Side-chain swaps in an antibody against a DUF433 protein

The target is a bacterial DUF433 domain-containing protein, whose residues appear without a prefix: MEEMKTNRDDYGPAVATQYAYIAQADGVRGGHAIIAGTRIGVHDVIGLLQNGETVDSVVTQSFPNLTRAQVYECLAYYEDHRGEIDVLVARQMSRETV

The starting antibody Fv, with heavy (H:) and light (L:) chains each numbered sequentially: VH: QVQLQESGPGLVKPSETLSLTCTVSGGSISNSYYIWGWIRQPPGKGLEWIGSIYPGGKTSYNPSLKSRVTISVDTSKNQFSLKMNSMTAADTAVYYCARIDLRGLYTLPPSSGGYIDYWGQGTLVTVSS VL: QSALTQPPSVSGAPGQRVAISCTGSSANIADGLGVHWYQQLPRTAPKLLIYGDSNRASGVPDRFSGSQSGTSASLVITGLQPEDEADYFCQSYRLFSKRLVFGTGTKVTVL

Structure prediction before any mutation:
Amino acid sequence: MEEMKTNRDDYGPAVATQYAYIAQADGVRGGHAIIAGTRIGVHDVIGLLQNGETVDSVVTQSFPNLTRAQVYECLAYYEDHRGEIDVLVARQMSRETV
Amino acid sequence: QVQLQESGPGLVKPSETLSLTCTVSGGSISNSYYIWGWIRQPPGKGLEWIGSIYPGGKTSYNPSLKSRVTISVDTSKNQFSLKMNSMTAADTAVYYCARIDLRGLYTLPPSSGGYIDYWGQGTLVTVSS
Amino acid sequence: QSALTQPPSVSGAPGQRVAISCTGSSANIADGLGVHWYQQLPRTAPKLLIYGDSNRASGVPDRFSGSQSGTSASLVITGLQPEDEADYFCQSYRLFSKRLVFGTGTKVTVL
């Protein structure tokens, strides 16, 4: 498989959190918590789970290149940051229905 | 080099079911970085996404078509298929299969994803009595 | 499903610059994996031109460029050539709902 060439513009370096797989980076998903090294937000994972998916369906179907450990860490982050993530999920649900 | 080729009837009678198959060569349909889509274009009009399927079988459909559309995958034949029920004259269009690259989900910018990097040649489907 | 809005047509003489806008709800453009662009020459399948706002696909000349700012994206063709006469479509991908959203399309005419 051949990777397309990428351009490095308009994004800051990732900033680690106390979670092994969770980071933030300026210009990526509005600076919100993401799975480190990806564009997948914690709120994307939590939103899918709240919308009826399971950890298994996330890692086998929706985001098949994530590990279960990454998804479980999104859940752990969510337990510590419910207000933050609930707002993001609600905002995303509103955008997706339009 | 990846190639996609649509196959199926070019003429469908009203109320019947359209059945199209896309054969993928030069790459594996099971590659988890890609999803596989159907797009249509009525003559002289724009592009409309019909739906997509992930290698594991999960589907996503255009809400306006969801009630009549089924997309399936056969990994052993390196193929995916479209069935669309209750065809009408308004469904006359060129139908394209497509590969959608999602690698950018799993990398930081400037990489990207969610675009079609390979299109089929397209097949005209006419709905006529 | 909602579309991204493009002007129906733009035109220019050979050598000139044309720009095509692509606008959606602020949520559709400002978040996600970027805006992508396709060129559809007459009677052919579309082909990828620009991905991730500004990245040219393999073999695409430098006279094609893309950009995104907040609530809209833009495709610019400089040094317009007769072979650039085609339909151009923008597209975005909605990550959560897993939907592709196409623009309404723009016909570029070379005068």
């Amino acid at each position: 498989m051949e990777e397309m060439k990428t351009n490095r513009d308009d994004y800051g370096p990732a900033v680690a959190t106390q979670y092994a797989y969770i980071a933030q980076a300026d210009g990526v998903r509005g600076g919100h918590a993401i799975i480190a090294g990806t564009r997948i937000g914690v709120h994307d994972v939590i939103g899918l789970l709240q919308n009826g998916e399971t950890v298994d369906s996330v890692v086998t179907q929706s985001f098949p290149n994530l590990t279960r450990a990454q998804v479980y860490e999104c859940l752990a982050y969510y337990e510590d940051h419910r207000g933050e993530i609930d707002v993001l999920v609600a905002r995303q649900m509103s955008r997706e229905t339009v | 080099q990846v190639q996609l080729q649509e196959s199926g009837p070019g003429l469908v009678k009203p109320s019947e079911t359209l059945s199209l198959t896309c054969t993928v060569s030069g790459g594996s349909i099971s590659n988890s970085y890609y999803i596989w889509g159907w797009i249509r274009q009525p003559p002289g009009k724009g592009l409309e996404w019909i739906g997509s399927i992930y290698p594991g079988g999960k589907t996503s459909y255009n809400p306006s078509l969801k009630s009549r559309v089924t997309i399936s995958v056969d990994t052993s034949k390196n193929q995916f298929s479209l069935k669309m029920n209750s065809m009408t004259a308004a469904d006359t269009a060129v139908y394209y299969c497509a590969r959608i690259d999602l690698r950018g989900l799993y990398t930081l910018p400037p990489s990207s994803g969610g675009y079609i990097d390979y299109w089929g040649q397209g097949t005209l489907v006419t709905v006529s009595s | 499903q909602s579309a991204l809005t493009q002007p129906p047509s733009v035109s220019g003489a050979p050598g000139q610059r044309v720009a095509i806008s692509c606008t959606g709800s602020s949520a559709n453009i400002a978040d996600g994996l970027g805006v992508h662009w396709y060129q559809q020459l007459p009677r052919t399948a579309p082909k990828l031109l620009i991905y991730g706002d500004s990245n040219r696909a393999s073999g695409v000349p430098d006279r094609f460029s893309g950009s995104q700012s907040g609530t809209s994206a833009s495709l610019v063709i400089t040094g317009l050539q007769p072979e650039d006469e085609a339909d151009y479509f923008c597209q975005s991908y909605r990550l959560f709902s897993k939907r592709l959203v196409f623009g309404t399309g723009t016909k570029v005419t070379v005068l």

Every structure and outcome here is a computed prediction, and none has been confirmed by experiment.

We begin with H:T107->G, H:S111->G and L:F96->Y. The two CDR-H3 residues only graze the target around R39, while L:F96, in CDR-L3, lies against helical G47, L48, N51, Q92, M93 and E96. Do these swaps weaken binding?

Prediction: No, they strengthen it, and this becomes the template, the best design so far. The tyrosine adds a hydrogen bond to the backbone of H43, while the glycines remain peripheral. That bond may help, but three swaps share the result.

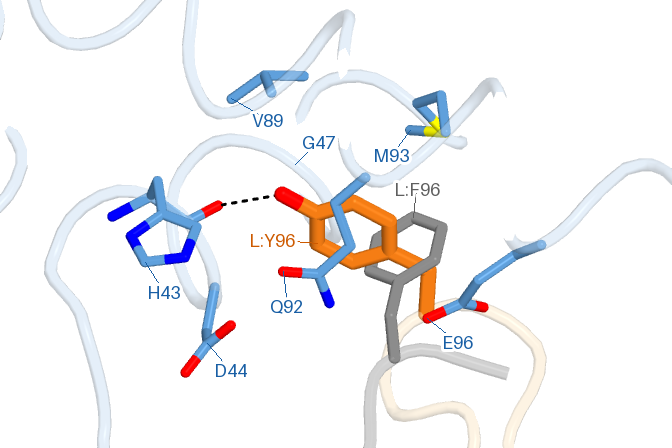
L:F96->Y near H43, D44 and Q92, with the old side chain gray, the new one orange and target residues blue. Dashes in these pictures mark polar contacts in a single prediction; only those that persist from model to model count as bonds in the text.

Now take L:Y96->F alone, removing the hydroxyl that reaches H43. Gain, loss or no change?

Prediction: Loss, so the template stays. The ring still meets G47, Q92 and M93, but the H43 bond and backbone bonds to E96 disappear. The hydroxyl probably anchors the loop.

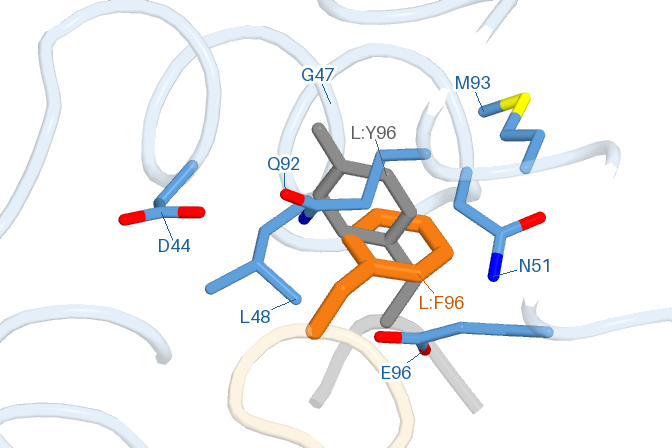
L:Y96->F near G47, Q92 and M93.

Next come H:S32->L, H:G104->Y and L:L33->D. The CDR-H1 serine hydrogen-bonds to N65, the CDR-H3 glycine skims R39, and the CDR-L1 leucine touches R29. Could you tell me whether affinity improves?

Prediction: No, it drops sharply, and we keep the template. The antibody repositions, and although H:Y104 reaches R39, H:L32 loses the N65 bonds and L:D33 has no lasting partner. Leucine cannot replace serine's hydroxyl, which may be part of the cost.

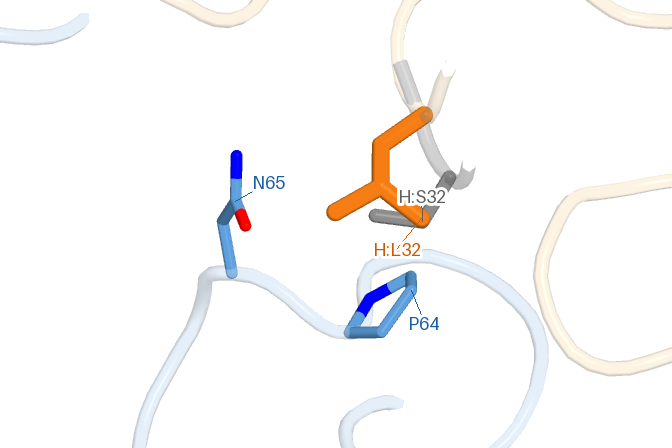
H:S32->L beside P64 and N65.

Consider H:K58->L in CDR-H2 and L:R94->G in CDR-L3, where the old residues rest against Q61 and E96 respectively. How does this pair alter the interaction?

Prediction: It is enhanced, giving a new template. H:L58 keeps the Q61 contact, while L:G94 hardly meets E96. Neither old residue forms a salt bridge in the preceding template, so their charges may be dispensable, but the contacts do not explain the gain.

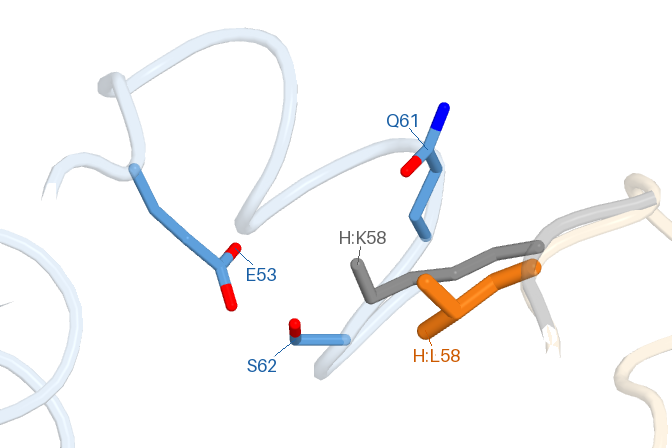
H:K58->L near E53, Q61 and S62.

Try L:D31->Y, L:S54->R and L:L95->W. The CDR-L1 aspartate forms salt bridges with R91 and R95, the CDR-L2 serine has no stable contact, and the CDR-L3 leucine touches D44. Is this variant a stronger or weaker binder than the template?

Prediction: Much weaker, and it is dropped. L:W95 spreads onto R29, R39 and I40, L:R54 finds no partner, and L:Y31 gives up both salt bridges. Losing an acid among arginines plausibly outweighs the extra surface.

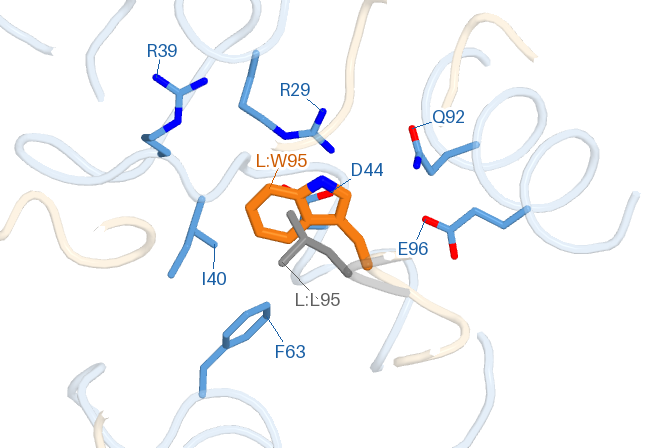
L:L95->W among R29, R39, I40 and D44.

The next step combines H:Y33->E, L:I29->L and L:S97->E. The CDR-H1 tyrosine leans on N65, the isoleucine stays off the target, and the CDR-L3 serine hydrogen-bonds to E96. Do these swaps weaken binding?

Prediction: Yes, greatly, so the template stands. The binder settles differently, with neither H:E33 nor L:L29 engaged. L:E97 gains a salt bridge with R95 but loses the serine's bonds to E96, probably a poor trade.

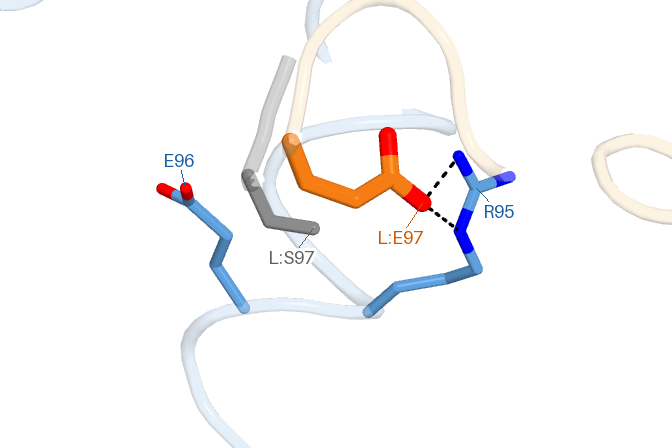
L:S97->E beside R95 and E96.

Now try L:L33->V alone, shortening a side chain that currently touches R39. Gain, loss or no change?

Prediction: A large loss, and we keep leucine. Valine makes no lasting contact, the docking changes, and both the H:L105 backbone bond to R39 and the H:S32 bonds to N65 vanish. Leucine's reach or unbranched beta carbon apparently helps seat the whole antibody.

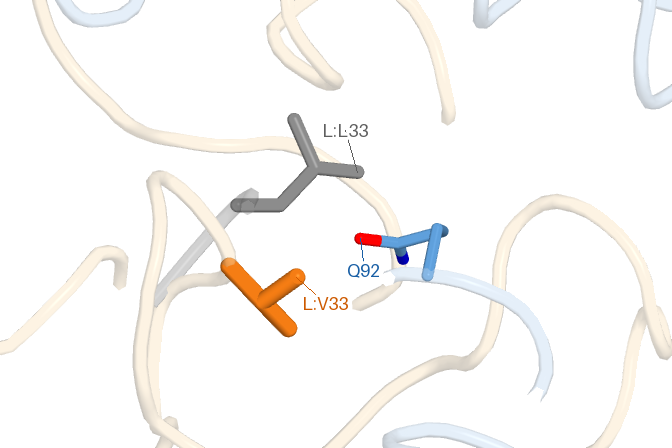
L:L33->V with Q92, the old binder overlaid on the new pose.

Take H:Y33->N with H:L58->Q, putting amides where the template touches N65 and Q61. Can you say whether affinity improves?

Prediction: No, it falls steeply, and neither swap is kept. H:N33 hydrogen-bonds to N65 and the H:Q58 backbone to Q61, but H:S32 loses its backbone bond to N65. The new bonds may be too exposed to water to repay the lost ring.

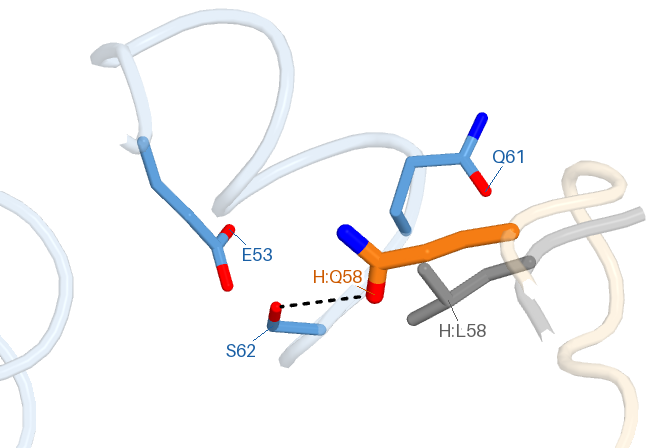
H:L58->Q near E53, Q61 and S62.

Here are H:Y54->P, H:L105->I and L:L33->V. The CDR-H2 tyrosine brushes Q61 and S62. H:L105, in CDR-H3, pairs backbones with R39 and touches I40 and F63, while L:L33 also meets R39. How is the interaction altered?

Prediction: It is greatly diminished, leaving the template in place. The binder moves, H:P54 stays marginal, H:I105 loses the backbone pairing, and L:V33 disengages. Since that valine is costly alone, we cannot judge the other two swaps.

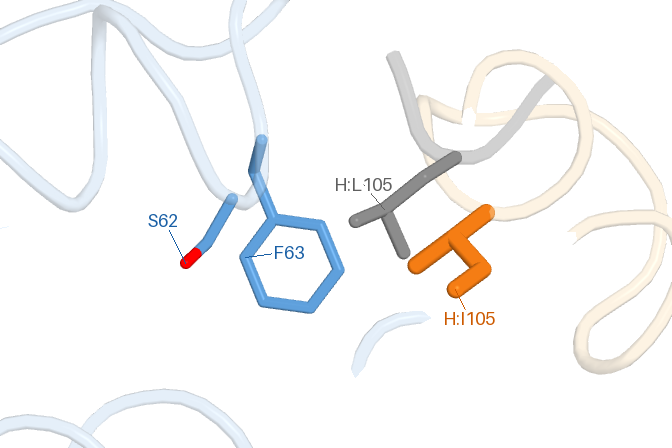
H:L105->I near S62 and F63, the old binder overlaid on the new pose.

Consider H:L58->V with H:Y106->F. The leucine touches Q61, and the CDR-H3 tyrosine nestles among I40, F63, N65 and L66. Stronger or weaker than the template?

Prediction: Weaker, so it is set aside. Both new residues keep the same partners, but elsewhere backbone bonds to R39 and E96 are lost. The local contacts offer no clear reason.

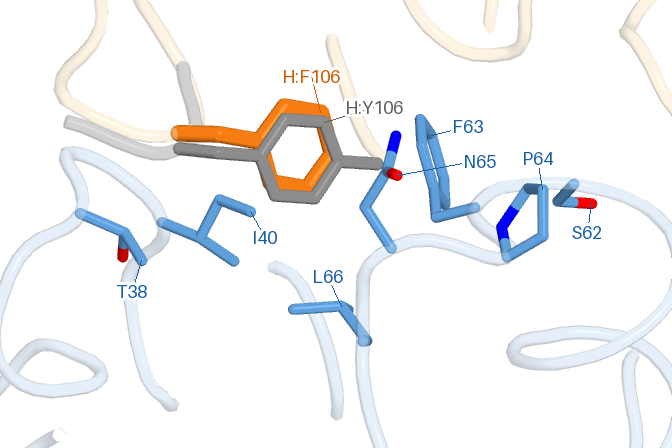
H:Y106->F among I40, F63, N65 and L66.

Now L:L95->V comes alone, at a residue that touches D44 and bonds through its backbone to E96. Does it weaken binding?

Prediction: No, it strengthens it, and the template takes the valine. Both contacts survive and F63 is added, while L:D31 picks up H32, though L:G32 loses its bond to R39. A compact, branched side chain seems to fit this spot better.

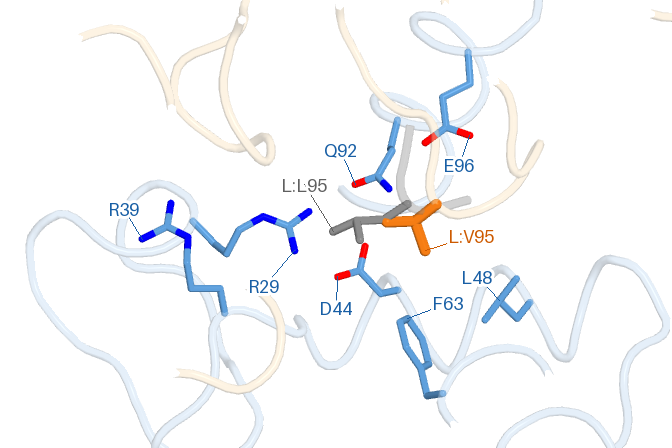
L:L95->V near D44, F63 and E96.

Next are H:Y54->H and L:Y96->N. The first tyrosine skirts Q61 and S62, while the second bonds to H43 and lies across D44, G47, L48, Q92, M93 and E96. Gain, loss or no change?

Prediction: Loss, and both tyrosines stay. H:H54 bonds to the backbone of Q61. L:N96 keeps the H43 bond but otherwise touches only G47 and Q92, suggesting that this site needs the ring as well as the bond.

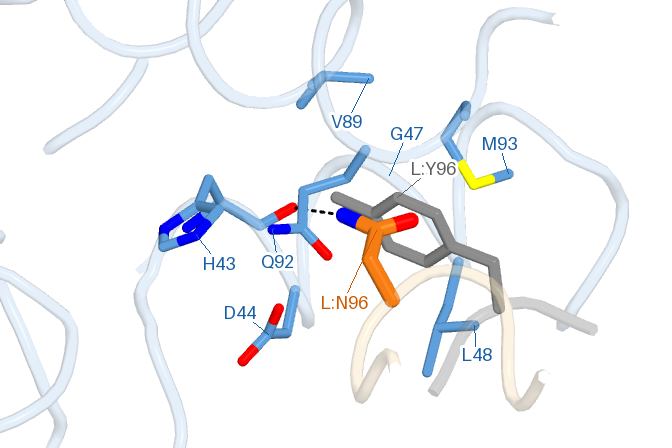
L:Y96->N near H43, G47 and Q92.

Try H:Y33->K alone, replacing the ring that rests on N65. Would you tell me whether affinity improves?

Prediction: No, it drops, and the template is unchanged. Lysine scarcely reaches N65, and H:S32 loses its backbone bond there, as with glutamate and asparagine at this position. The ring probably steadies its neighbor.

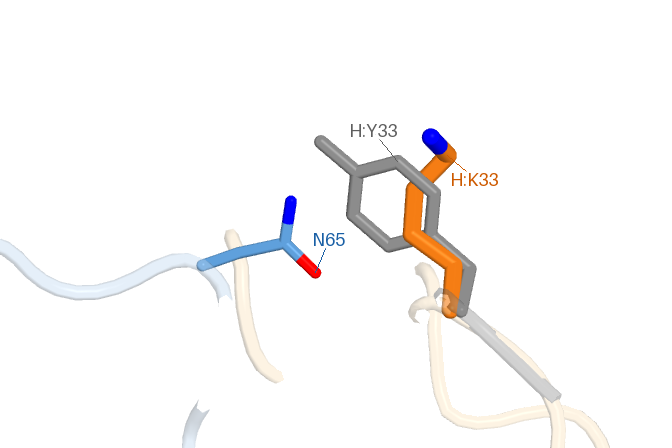
H:Y33->K beside N65.

Now combine H:L58->P, L:Y96->R and L:S97->E. The leucine meets Q61, the tyrosine spans the helical site from H43 to E96, and the serine bonds to E96. How does the interaction change?

Prediction: It is strongly diminished, and nothing carries forward. Proline still touches Q61. L:R96 bonds to Q92 and forms a salt bridge with E96, but lets go of H43 and M93. L:E97 sits close to the equally negative E96, so repulsion probably contributes.

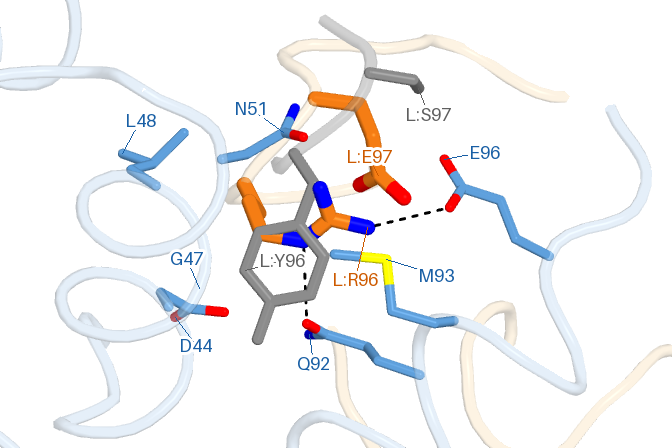
L:Y96->R and L:S97->E near D44, Q92 and E96.

Take H:G104->H, H:L105->D and L:Y96->W. The glycine grazes R39, the leucine holds R39, I40 and F63, and the tyrosine bonds to H43. Is this stronger or weaker than the template?

Prediction: Weaker, so we move on without it. In a rearranged complex, H:H104 bonds to N65 and L:W96 to the backbone of D44, but H:D105 abandons all three partners. A charge likely suits the nonpolar I40 and F63 poorly.

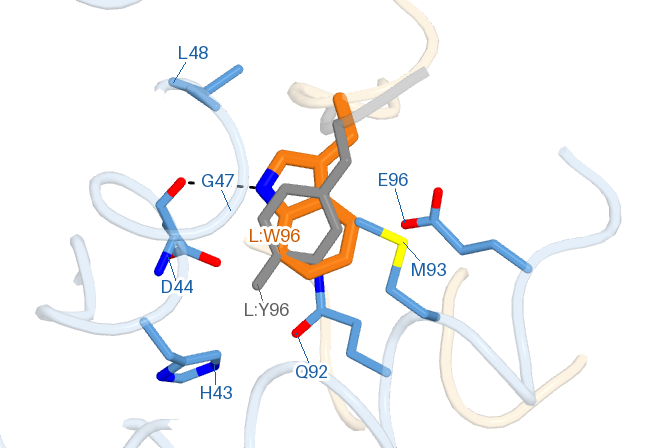
L:Y96->W among D44, G47, Q92 and M93.

Consider H:Y33->N, H:L105->Y and L:G94->N. The tyrosine touches N65, the leucine engages R39, I40 and F63, and the glycine only brushes E96. Do these swaps weaken binding?

Prediction: Yes, greatly, and the template holds. The antibody shifts, H:Y105 keeps R39 and I40 but loses F63, and L:N94 finds no partner. H:N33 bonds to N65, again at the apparent expense of the H:S32 backbone bond. No single swap can be blamed.

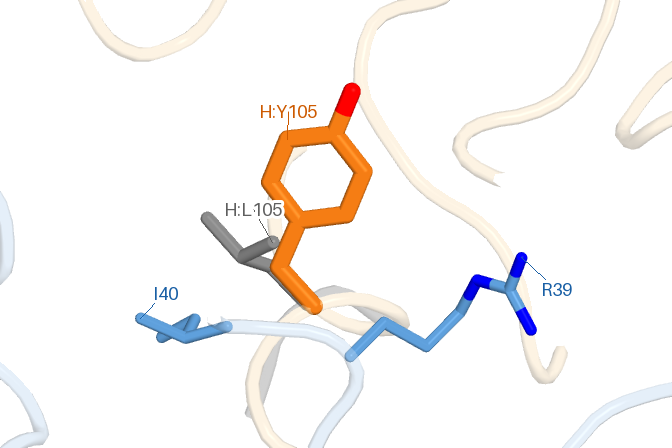
H:L105->Y near R39 and I40, the old binder overlaid on the new pose.

The best design carries H:K58->L, H:T107->G, H:S111->G, L:R94->G, L:L95->V and L:F96->Y. It is predicted to bind far better than the start, with a confidently modelled interface.

Its sequence is: VH: QVQLQESGPGLVKPSETLSLTCTVSGGSISNSYYIWGWIRQPPGKGLEWIGSIYPGGLTSYNPSLKSRVTISVDTSKNQFSLKMNSMTAADTAVYYCARIDLRGLYGLPPGSGGYIDYWGQGTLVTVSS VL: QSALTQPPSVSGAPGQRVAISCTGSSANIADGLGVHWYQQLPRTAPKLLIYGDSNRASGVPDRFSGSQSGTSASLVITGLQPEDEADYFCQSYGVYSKRLVFGTGTKVTVL

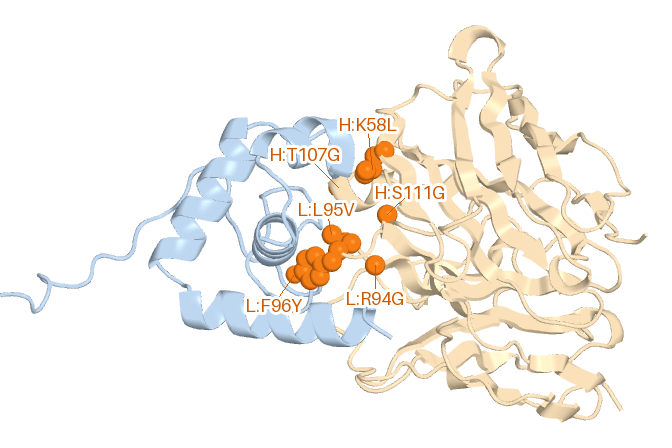
The final complex, with the target pale blue, the binder pale orange and side chains that differ from the start as orange spheres.

What, then, does this target want? Single swaps give the clearest evidence. The predictions favor tyrosine at L:96, with its ring across the helices and its hydroxyl at H43, and compact valine at L:95, by D44 and F63. They also favor leucine at L:33, near R29 and R39, and tyrosine at H:33, against N65.

Less directly, they favor an acid at L:31 for R91 and R95, small hydrogen-bonding serines at H:32 and L:97 for N65 and E96, and H:L105 and H:Y106 over I40 and F63. The salt bridge from L:K98 to E53 is present at both start and finish but goes untested. The models argue against shortening L:L33 or removing the H:Y33 ring, and more tentatively against acids at L:97 or H:105 and against trading established contacts for a new polar bond.